Target, a phage head protein from an unclassified Pseudomonas: MQSPPCRRWLASHDPFWPRIDLTTLRHALDLCPSVSDVRLELATRVAVDHVAQDLAHWRKVLREQGYRYLEDLPVATDKQPGLACTYLRAVQVQTRQLLQRGFDSAAEVSHE

Starting design, an 88-residue minibinder: SIEKILKKIKKLIKEAKKAVDKGNFDKVIEILEKIDEYLDELDELYKKNGLDDKEYSSLLTAVFSLLFYIFIKLQEKEEEEEEEEEEN

Backbone model:
């Protein structure tokens, strides 16, 4: 049974950051079928870690004010992307970068 | 076109911060809607180009900082209202 770990949700190591829906992420990145679920998950984990490091001091400030989850800090209207939406967009951008770089390399290798 | 959109978003971030400082949150919401529309357009344009993602990532950090600033200013307004309620 070599079924891939079909994880729909990827949680950050710190529960402050929202979970990433890998199904939604695959659709948003418009990935070709050759990109495996395992490769997507690994790239997303790296991206999550990078974004969390870049934003660590803001997390510290918000936790000192008593907020446990980024999603608890919505903007005033449902029309506006909040901090959670911007975090997810940042993860998406870095995931795309990681996949494109390795994706290009994989294409060259498969030429053989 | 990416360069043009990046410039527009950077301008909108400055305008939003000014609006926050003036307490004009209706204007802030309007500007955030524009930024979100431009971010959607950037996502489409960057789909094929991984080498320039550093600029987009840096811009997203700036957008996050703006949203955080807005949140802090809304909290200060809420505290001001509580302080007024406890006036006497």
């Amino acid at each position: 049974m070599q079924s891939p770990p079909c994880r729909r949700w990827l949680a950050s190591h710190d529960p402050f950051w929202p979970r990433i829906d890998l199904t939604t992420l695959r659709h948003a990145l418009d990935l070709c079928p050759s990109v495996s679920d395992v490769r997507l998950e690994l790239a997303t984990r790296v991206a999550v870690d990078h974004v969390a490091q870049d934003l660590a001091h803001w997390r510290k400030v918000l936790r000192e004010q008593g907020y446990r989850y980024l999603e608890d800090l919505p903007v005033a209207t449902d029309k506006q992307p909040g901090l959670a939406c911007t975090y997810l967009r940042a993860v998406q951008v870095q995931t795309r970068q990681l996949l494109q770089r390795g994706f290009d390399s994989a294409a060259e290798v498969s030429h053989e | 076109s990416i360069e043009k959109i990046l410039k527009k978003i950077k301008k909108l971030i400055k305008e939003a911060k000014k609006a926050v400082d003036k307490g004009n949150f209706d204007k802030v919401i309007e500007i955030l809607e524009k930024i979100d529309e431009y971010l959607d357009e950037l996502d489409e344009l960057y789909k094929k180009n991984g080498l320039d993602d550093k600029e987009y990532s840096s811009l997203l950090t700036a957008v996050f900082s703006l949203l955080f600033y807005i949140f802090i200013k809304l909290q200060e307004k809420e505290e001001e209202e509580e302080e007024e309620e406890e006036e006497n």

The binder's third helix lies along a largely nonpolar surface that includes target Leu55, Trp58, Leu62, Leu83, Thr86, Ala90 and Val93. Its second helix faces target Arg89 and the target loop from Asp78 to Gly82. Every structure and binding effect here is computed, not observed. Each round makes one mutation in the working design, meaning the best design so far.

Q: Does L60V make this a worse binder than the starting design?

A: No, it is predicted to bind about the same. The shorter valine keeps leucine's contacts with target Arg89 and Ala90 but loses Val93. Binder Thr61 meets target Leu55, which may compensate. Leu60 stays.

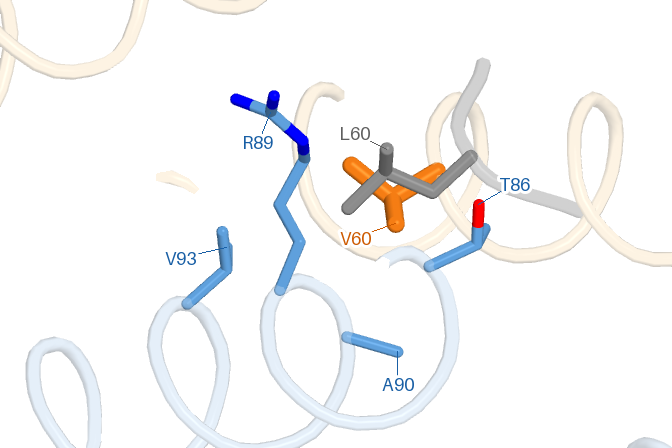
L60V, with the old side chain in gray, the new one in orange, and target Thr86, Arg89, Ala90 and Val93 in blue. Only one of the repeated predictions is pictured each time, with dashes for its possible hydrogen bonds; the text follows the consensus of the predictions, so the two can differ.

Q: Would F64S compromise the binder's hold on the target?

A: Yes, the hold is expected to weaken. Binder Phe64, in the third helix, nestles among target Leu55, Leu83, Thr86 and Tyr87. A small, polar serine presumably cannot fill that space, although the variant cannot be placed reliably on the target. Phe64 stays.

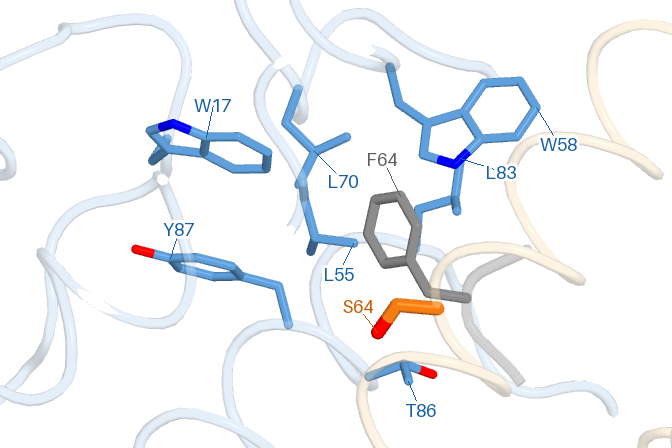
F64S near target Leu55, Leu83, Thr86 and Tyr87.

Q: Does the F68M variant bind better or worse than the working design?

A: Far better, by prediction. Binder Phe68 rests against target Trp58 and Leu62; methionine keeps both and also reaches Leu83. Its flexible chain may fit this nonpolar patch better than a rigid ring. Elsewhere, binder Tyr46 meets target Val93 and Arg96, while binder Leu39 loses its backbone hydrogen bond to target Arg89. F68M enters the working design.

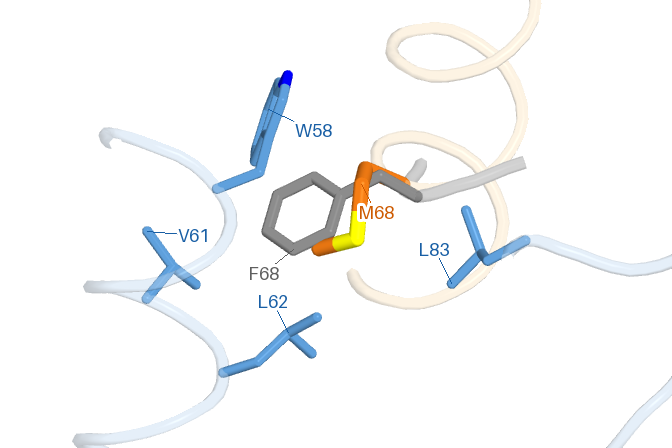
F68M beside target Trp58, Val61, Leu62 and Leu83.

Q: Is L39M beneficial, detrimental or neutral?

A: Detrimental to predicted binding. In the second helix, Leu39 lies against target Arg89, which methionine only grazes. Binder Asp36 also loses its salt bridge to that arginine, and a new contact between binder Ile72 and target Trp58 apparently falls short of compensating. Leu39 stays.

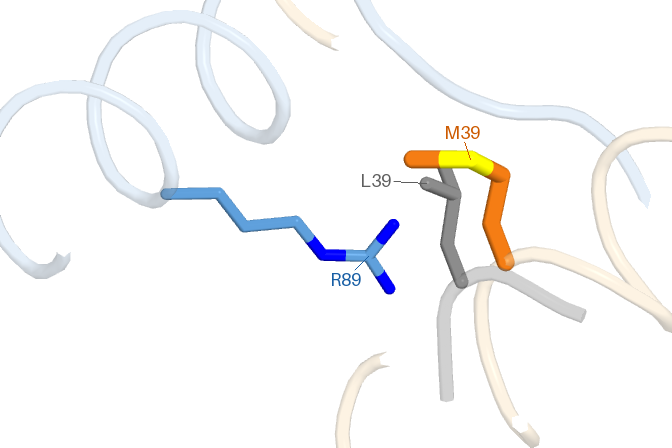
L39M beside target Arg89.

Q: After D36H, how well does the design bind?

A: Better than before, as modelled. Binder Asp36 touches target Pro81 and pairs with Arg89. Histidine gives up that salt bridge but hydrogen-bonds to the backbone of target Asp78 and lies along Lys79, Gln80 and Pro81, a broader grip on the loop that likely explains the gain. Binder Leu39 regains its backbone bond and binder Asp53 meets target Val93, while binder Tyr46 loses its recent contacts. D36H is carried forward.

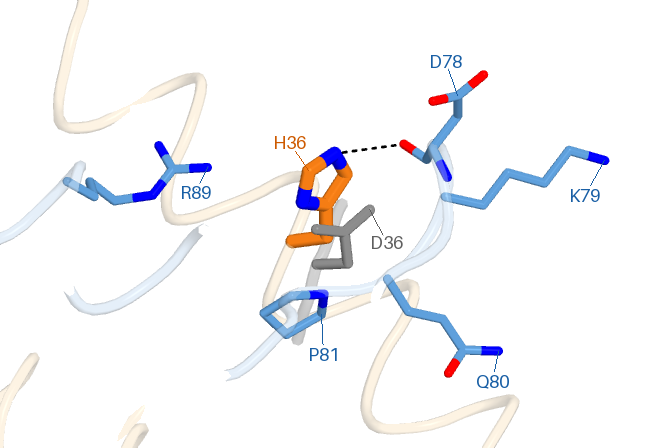
D36H with target Asp78, Lys79, Gln80, Pro81 and Arg89.

Q: Is binding enhanced by S57L?

A: Yes, predicted binding improves. Binder Ser57, in the third helix, only skims target Val93, Gln94 and Gln97. Leucine settles against Ala90, Val93 and Gln94, probably burying surface that serine leaves exposed. S57L joins F68M and D36H in the working design.

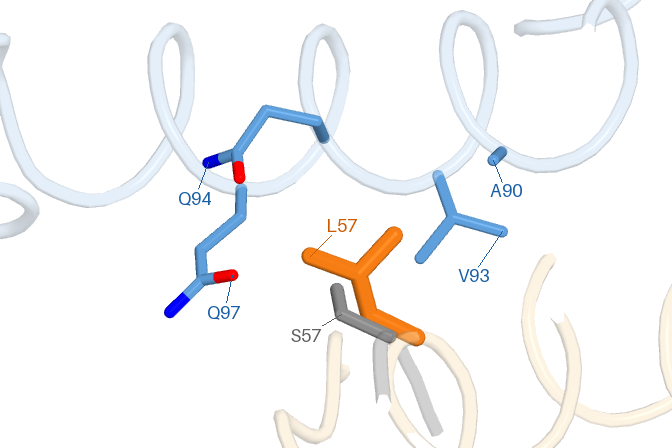
S57L with target Ala90, Val93, Gln94 and Gln97.

Q: Is the design a worse binder after M68F?

A: Yes, it is predicted to bind far worse. The restored ring keeps target Trp58 and Leu62 but exchanges Leu83 for Val61. Hydrogen bonds from binder Ser65 to target Trp58 and from binder Gln75 to target Gln65 disappear, though binder Lys47 gains target Leu29. This reversal supports the idea that methionine fits better, and Met68 stays.

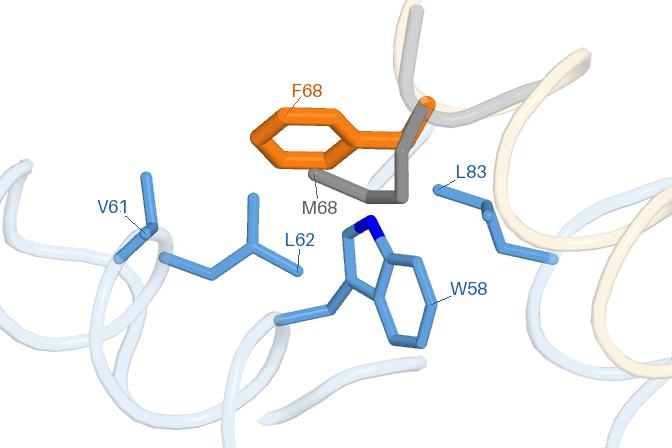
M68F beside target Trp58, Val61, Leu62 and Leu83.

Q: Would F64L loosen the binder's hold?

A: Yes, the modelled hold weakens greatly. In the working design, Phe64 touches target Leu55, Trp58, Leu70, Leu83 and Thr86. Leucine adds Tyr87 but loses Trp58 and Leu70, and contacts shift elsewhere, with binder Leu60 leaving target Val93. Being nonpolar seems insufficient without the ring's reach. Phe64 stays.

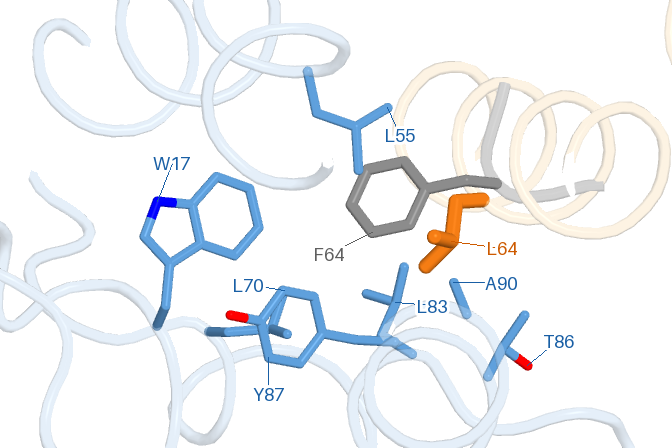
F64L among target Leu55, Leu70, Leu83, Thr86 and Tyr87.

Q: Made in the present working design, does L60V give better or worse binding?

A: Worse, according to the prediction. Valine again loses target Val93, and binder Thr61 again gains target Leu55. This time, however, binder His36 also leaves target Lys79 and Gln80, and binder Leu32 leaves target Pro81. Those loop losses may explain why a once neutral mutation now carries a cost. Leu60 stays.

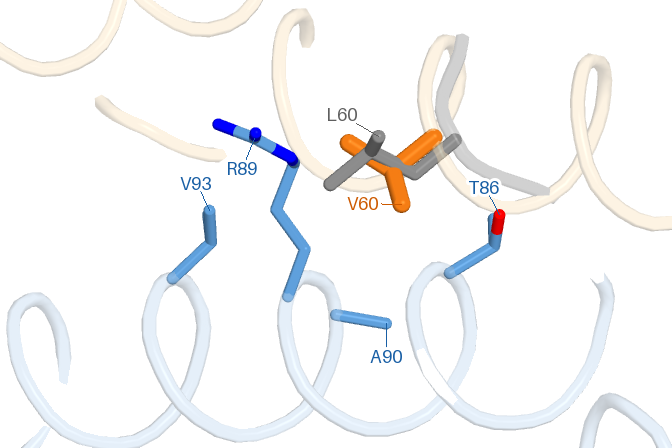
L60V with target Thr86, Arg89, Ala90 and Val93.

Q: Which label suits Y56R: beneficial, detrimental or neutral?

A: Detrimental, as computed. Both side chains touch target Val93, but a charged arginine may cover it less well than an aromatic ring. Binder Leu39 also loses its backbone bond to target Arg89, although binder Asp52 gains contacts with target Val93 and Gln100. Tyr56 stays.

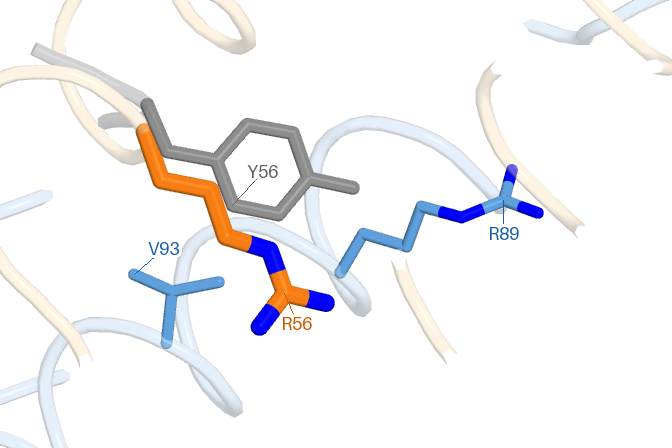
Y56R near target Arg89 and Val93.

Q: How well does the design bind after Q75K?

A: About as well as before, by prediction. Binder Gln75, farther along the third helix, hydrogen-bonds to target Gln65, which lysine hardly reaches. That bond appears to contribute little. The working design is unchanged.

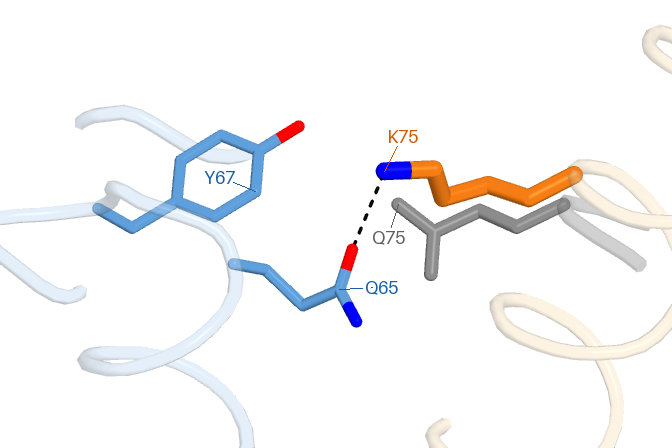
Q75K near target Gln65 and Tyr67.

Q: Does Y56E enhance binding?

A: No, predicted binding is diminished. Glutamate keeps the contact with target Val93 and adds a salt bridge to Arg96, but binder Leu57 loses target Gln94. Since either charge fares worse here, the tyrosine ring probably offers more than an ion pair does. Tyr56 stays.

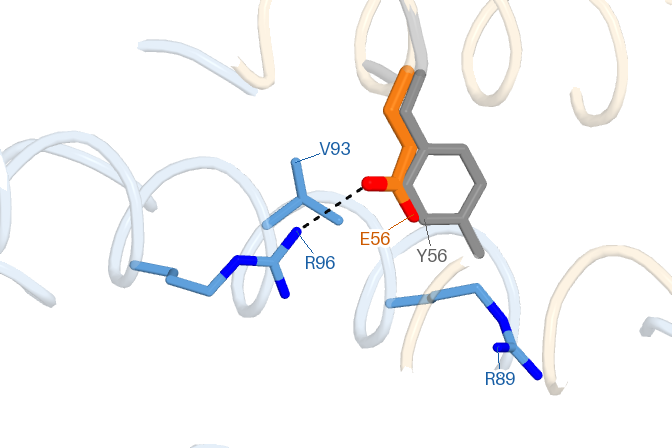
Y56E near target Arg89, Val93 and Arg96.

Q: Does D40E make a worse binder than the working design?

A: Yes, it is expected to bind worse. Binder Asp40 forms a salt bridge with target Arg89, while glutamate makes only glancing contact. Neighbouring binder Leu39 loses its hold on the arginine too. The charge is the same, so the extra length is the likely problem. Asp40 stays.

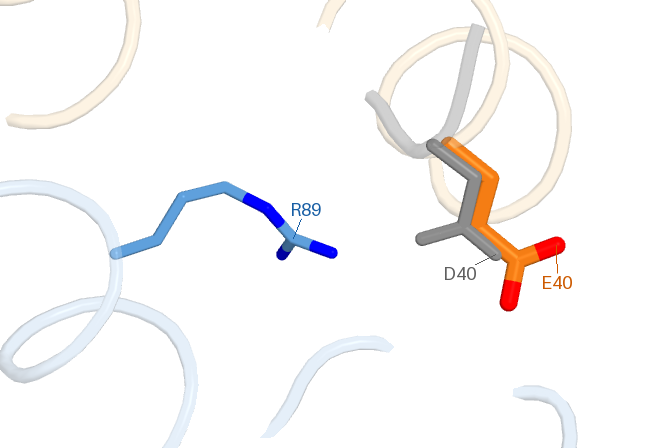
D40E beside target Arg89.

Q: Is F64H likely to compromise the hold on the target?

A: Yes, severely, in the prediction. The binder adopts a different pose, in which histidine hydrogen-bonds to target Asp49 instead of occupying phenylalanine's pocket. A smaller, polar ring seems poorly suited to that leucine-rich hollow. Phe64 stays.

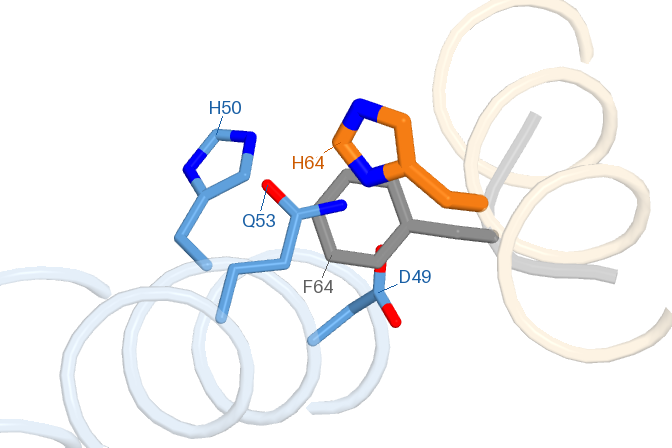
F64H, with the old binder laid onto the new pose, near target Asp49, His50 and Gln53.

Q: Would the L39I variant bind better or worse?

A: Worse; computed binding drops. Isoleucine still touches target Arg89, but the backbone hydrogen bond to it is lost, as is the contact between binder Lys47 and target Asp30. Branching close to the backbone may disturb the second helix's fit. Leu39 stays.

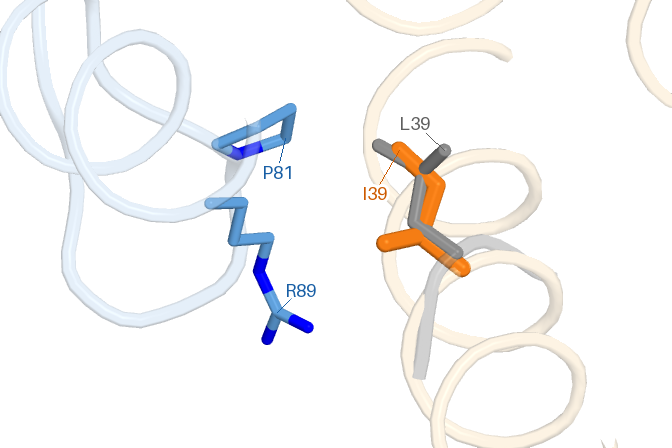
L39I with target Pro81 and Arg89.

Q: Should E33Q be called beneficial, detrimental or neutral?

A: Neutral for predicted binding. Binder Glu33 leans on target Lys79, whereas glutamine just brushes Lys79 and Gln80. Neither the charge nor the contact seems important. The working design keeps Glu33.

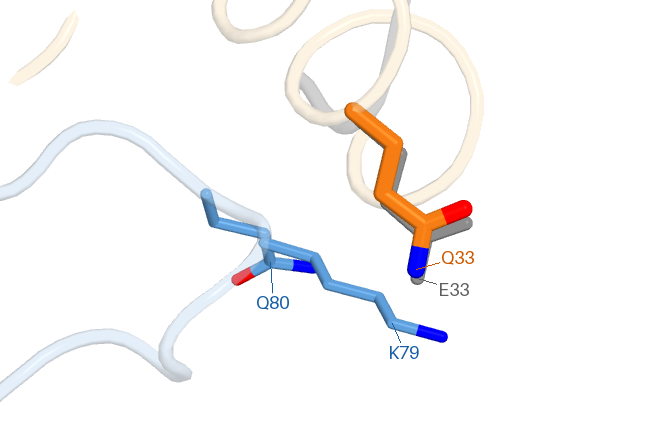
E33Q near target Lys79 and Gln80.

Q: After V63S, how well does the design bind?

A: Far less well, as modelled. Binder Val63 sits against target Thr86, right beside binder Phe64. Serine may remove needed nonpolar bulk or unsettle the helix, but the variant's placement is too uncertain for contacts to tell. Val63 stays.

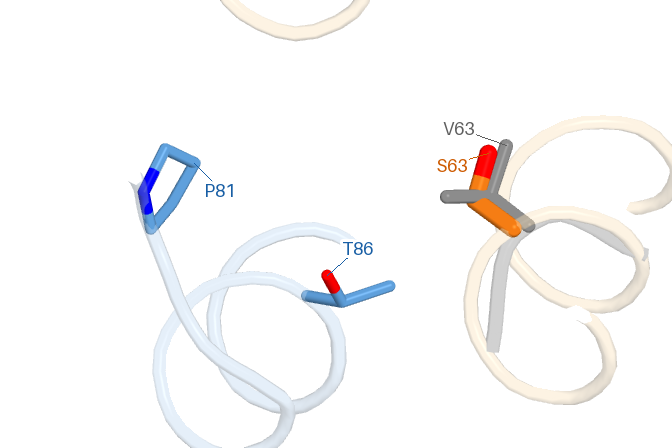
V63S near target Pro81 and Thr86.

Q: Is binding enhanced in the F64Q variant?

A: No, it is predicted to be greatly diminished, and no dependable bound arrangement emerges. A polar amide is presumably a poor substitute for the ring between target Leu55, Trp58, Leu70 and Leu83. Phe64 stays.

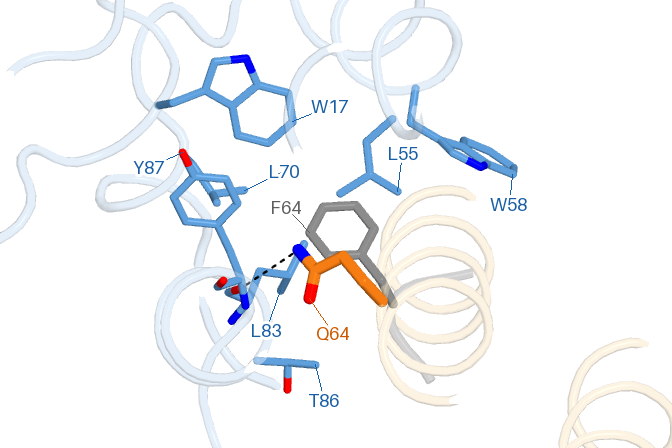
F64Q near target Leu55, Trp58, Leu70, Leu83 and Thr86.

Q: Does I35V leave the design a worse binder?

A: No, it is expected to bind about the same. Binder Ile35 scarcely reaches target Pro81, and valine makes no consistent target contact. Binder Glu33 also loses target Lys79, again with little apparent cost. Ile35 stays.

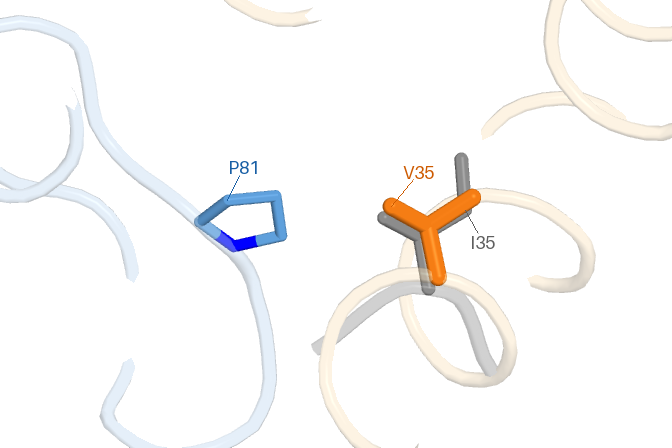
I35V near target Pro81.

The best design overall is D36H/S57L/F68M, which is predicted to bind far better than the start and has a confidently modelled interface.

Final sequence: SIEKILKKIKKLIKEAKKAVDKGNFDKVIEILEKIHEYLDELDELYKKNGLDDKEYLSLLTAVFSLLMYIFIKLQEKEEEEEEEEEEN

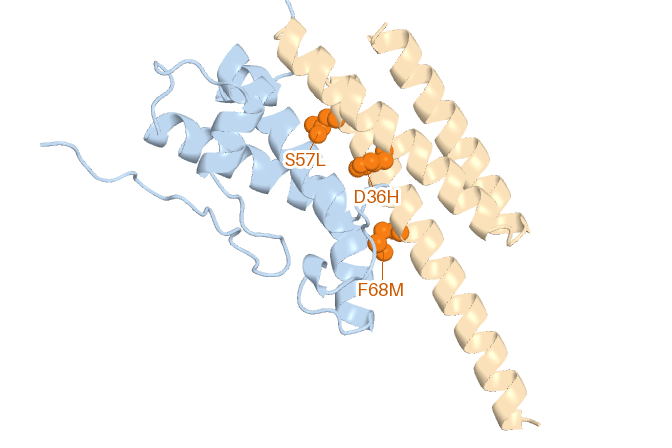
The final complex, with the target in pale blue, the binder in pale orange and the D36H/S57L/F68M side chains as orange spheres.

The predictions favor a nonpolar face on the binder's third helix. At its centre, Phe64 fills the pocket formed by target Leu55, Trp58, Leu70, Leu83 and Thr86, with binder Val63 alongside. Position 68 does better with a flexible methionine that reaches target Leu83. Leucines at 57 and 60 and an aromatic ring at 56 cover the area around target Val93.

On the second helix, the predictions favor histidine at 36 against the target loop, with binder Leu39 and Asp40 holding target Arg89. Binder Asp43, Ser65, Leu67 and Phe71 also make contacts but are untested, while positions 33, 35 and 75 tolerate the mutations tried.

The changes to avoid, on these predictions, are smaller or polar residues at 64, serine at 63, phenylalanine at 68, charge at 56, a shorter side chain at 60, and even conservative swaps at 39 and 40.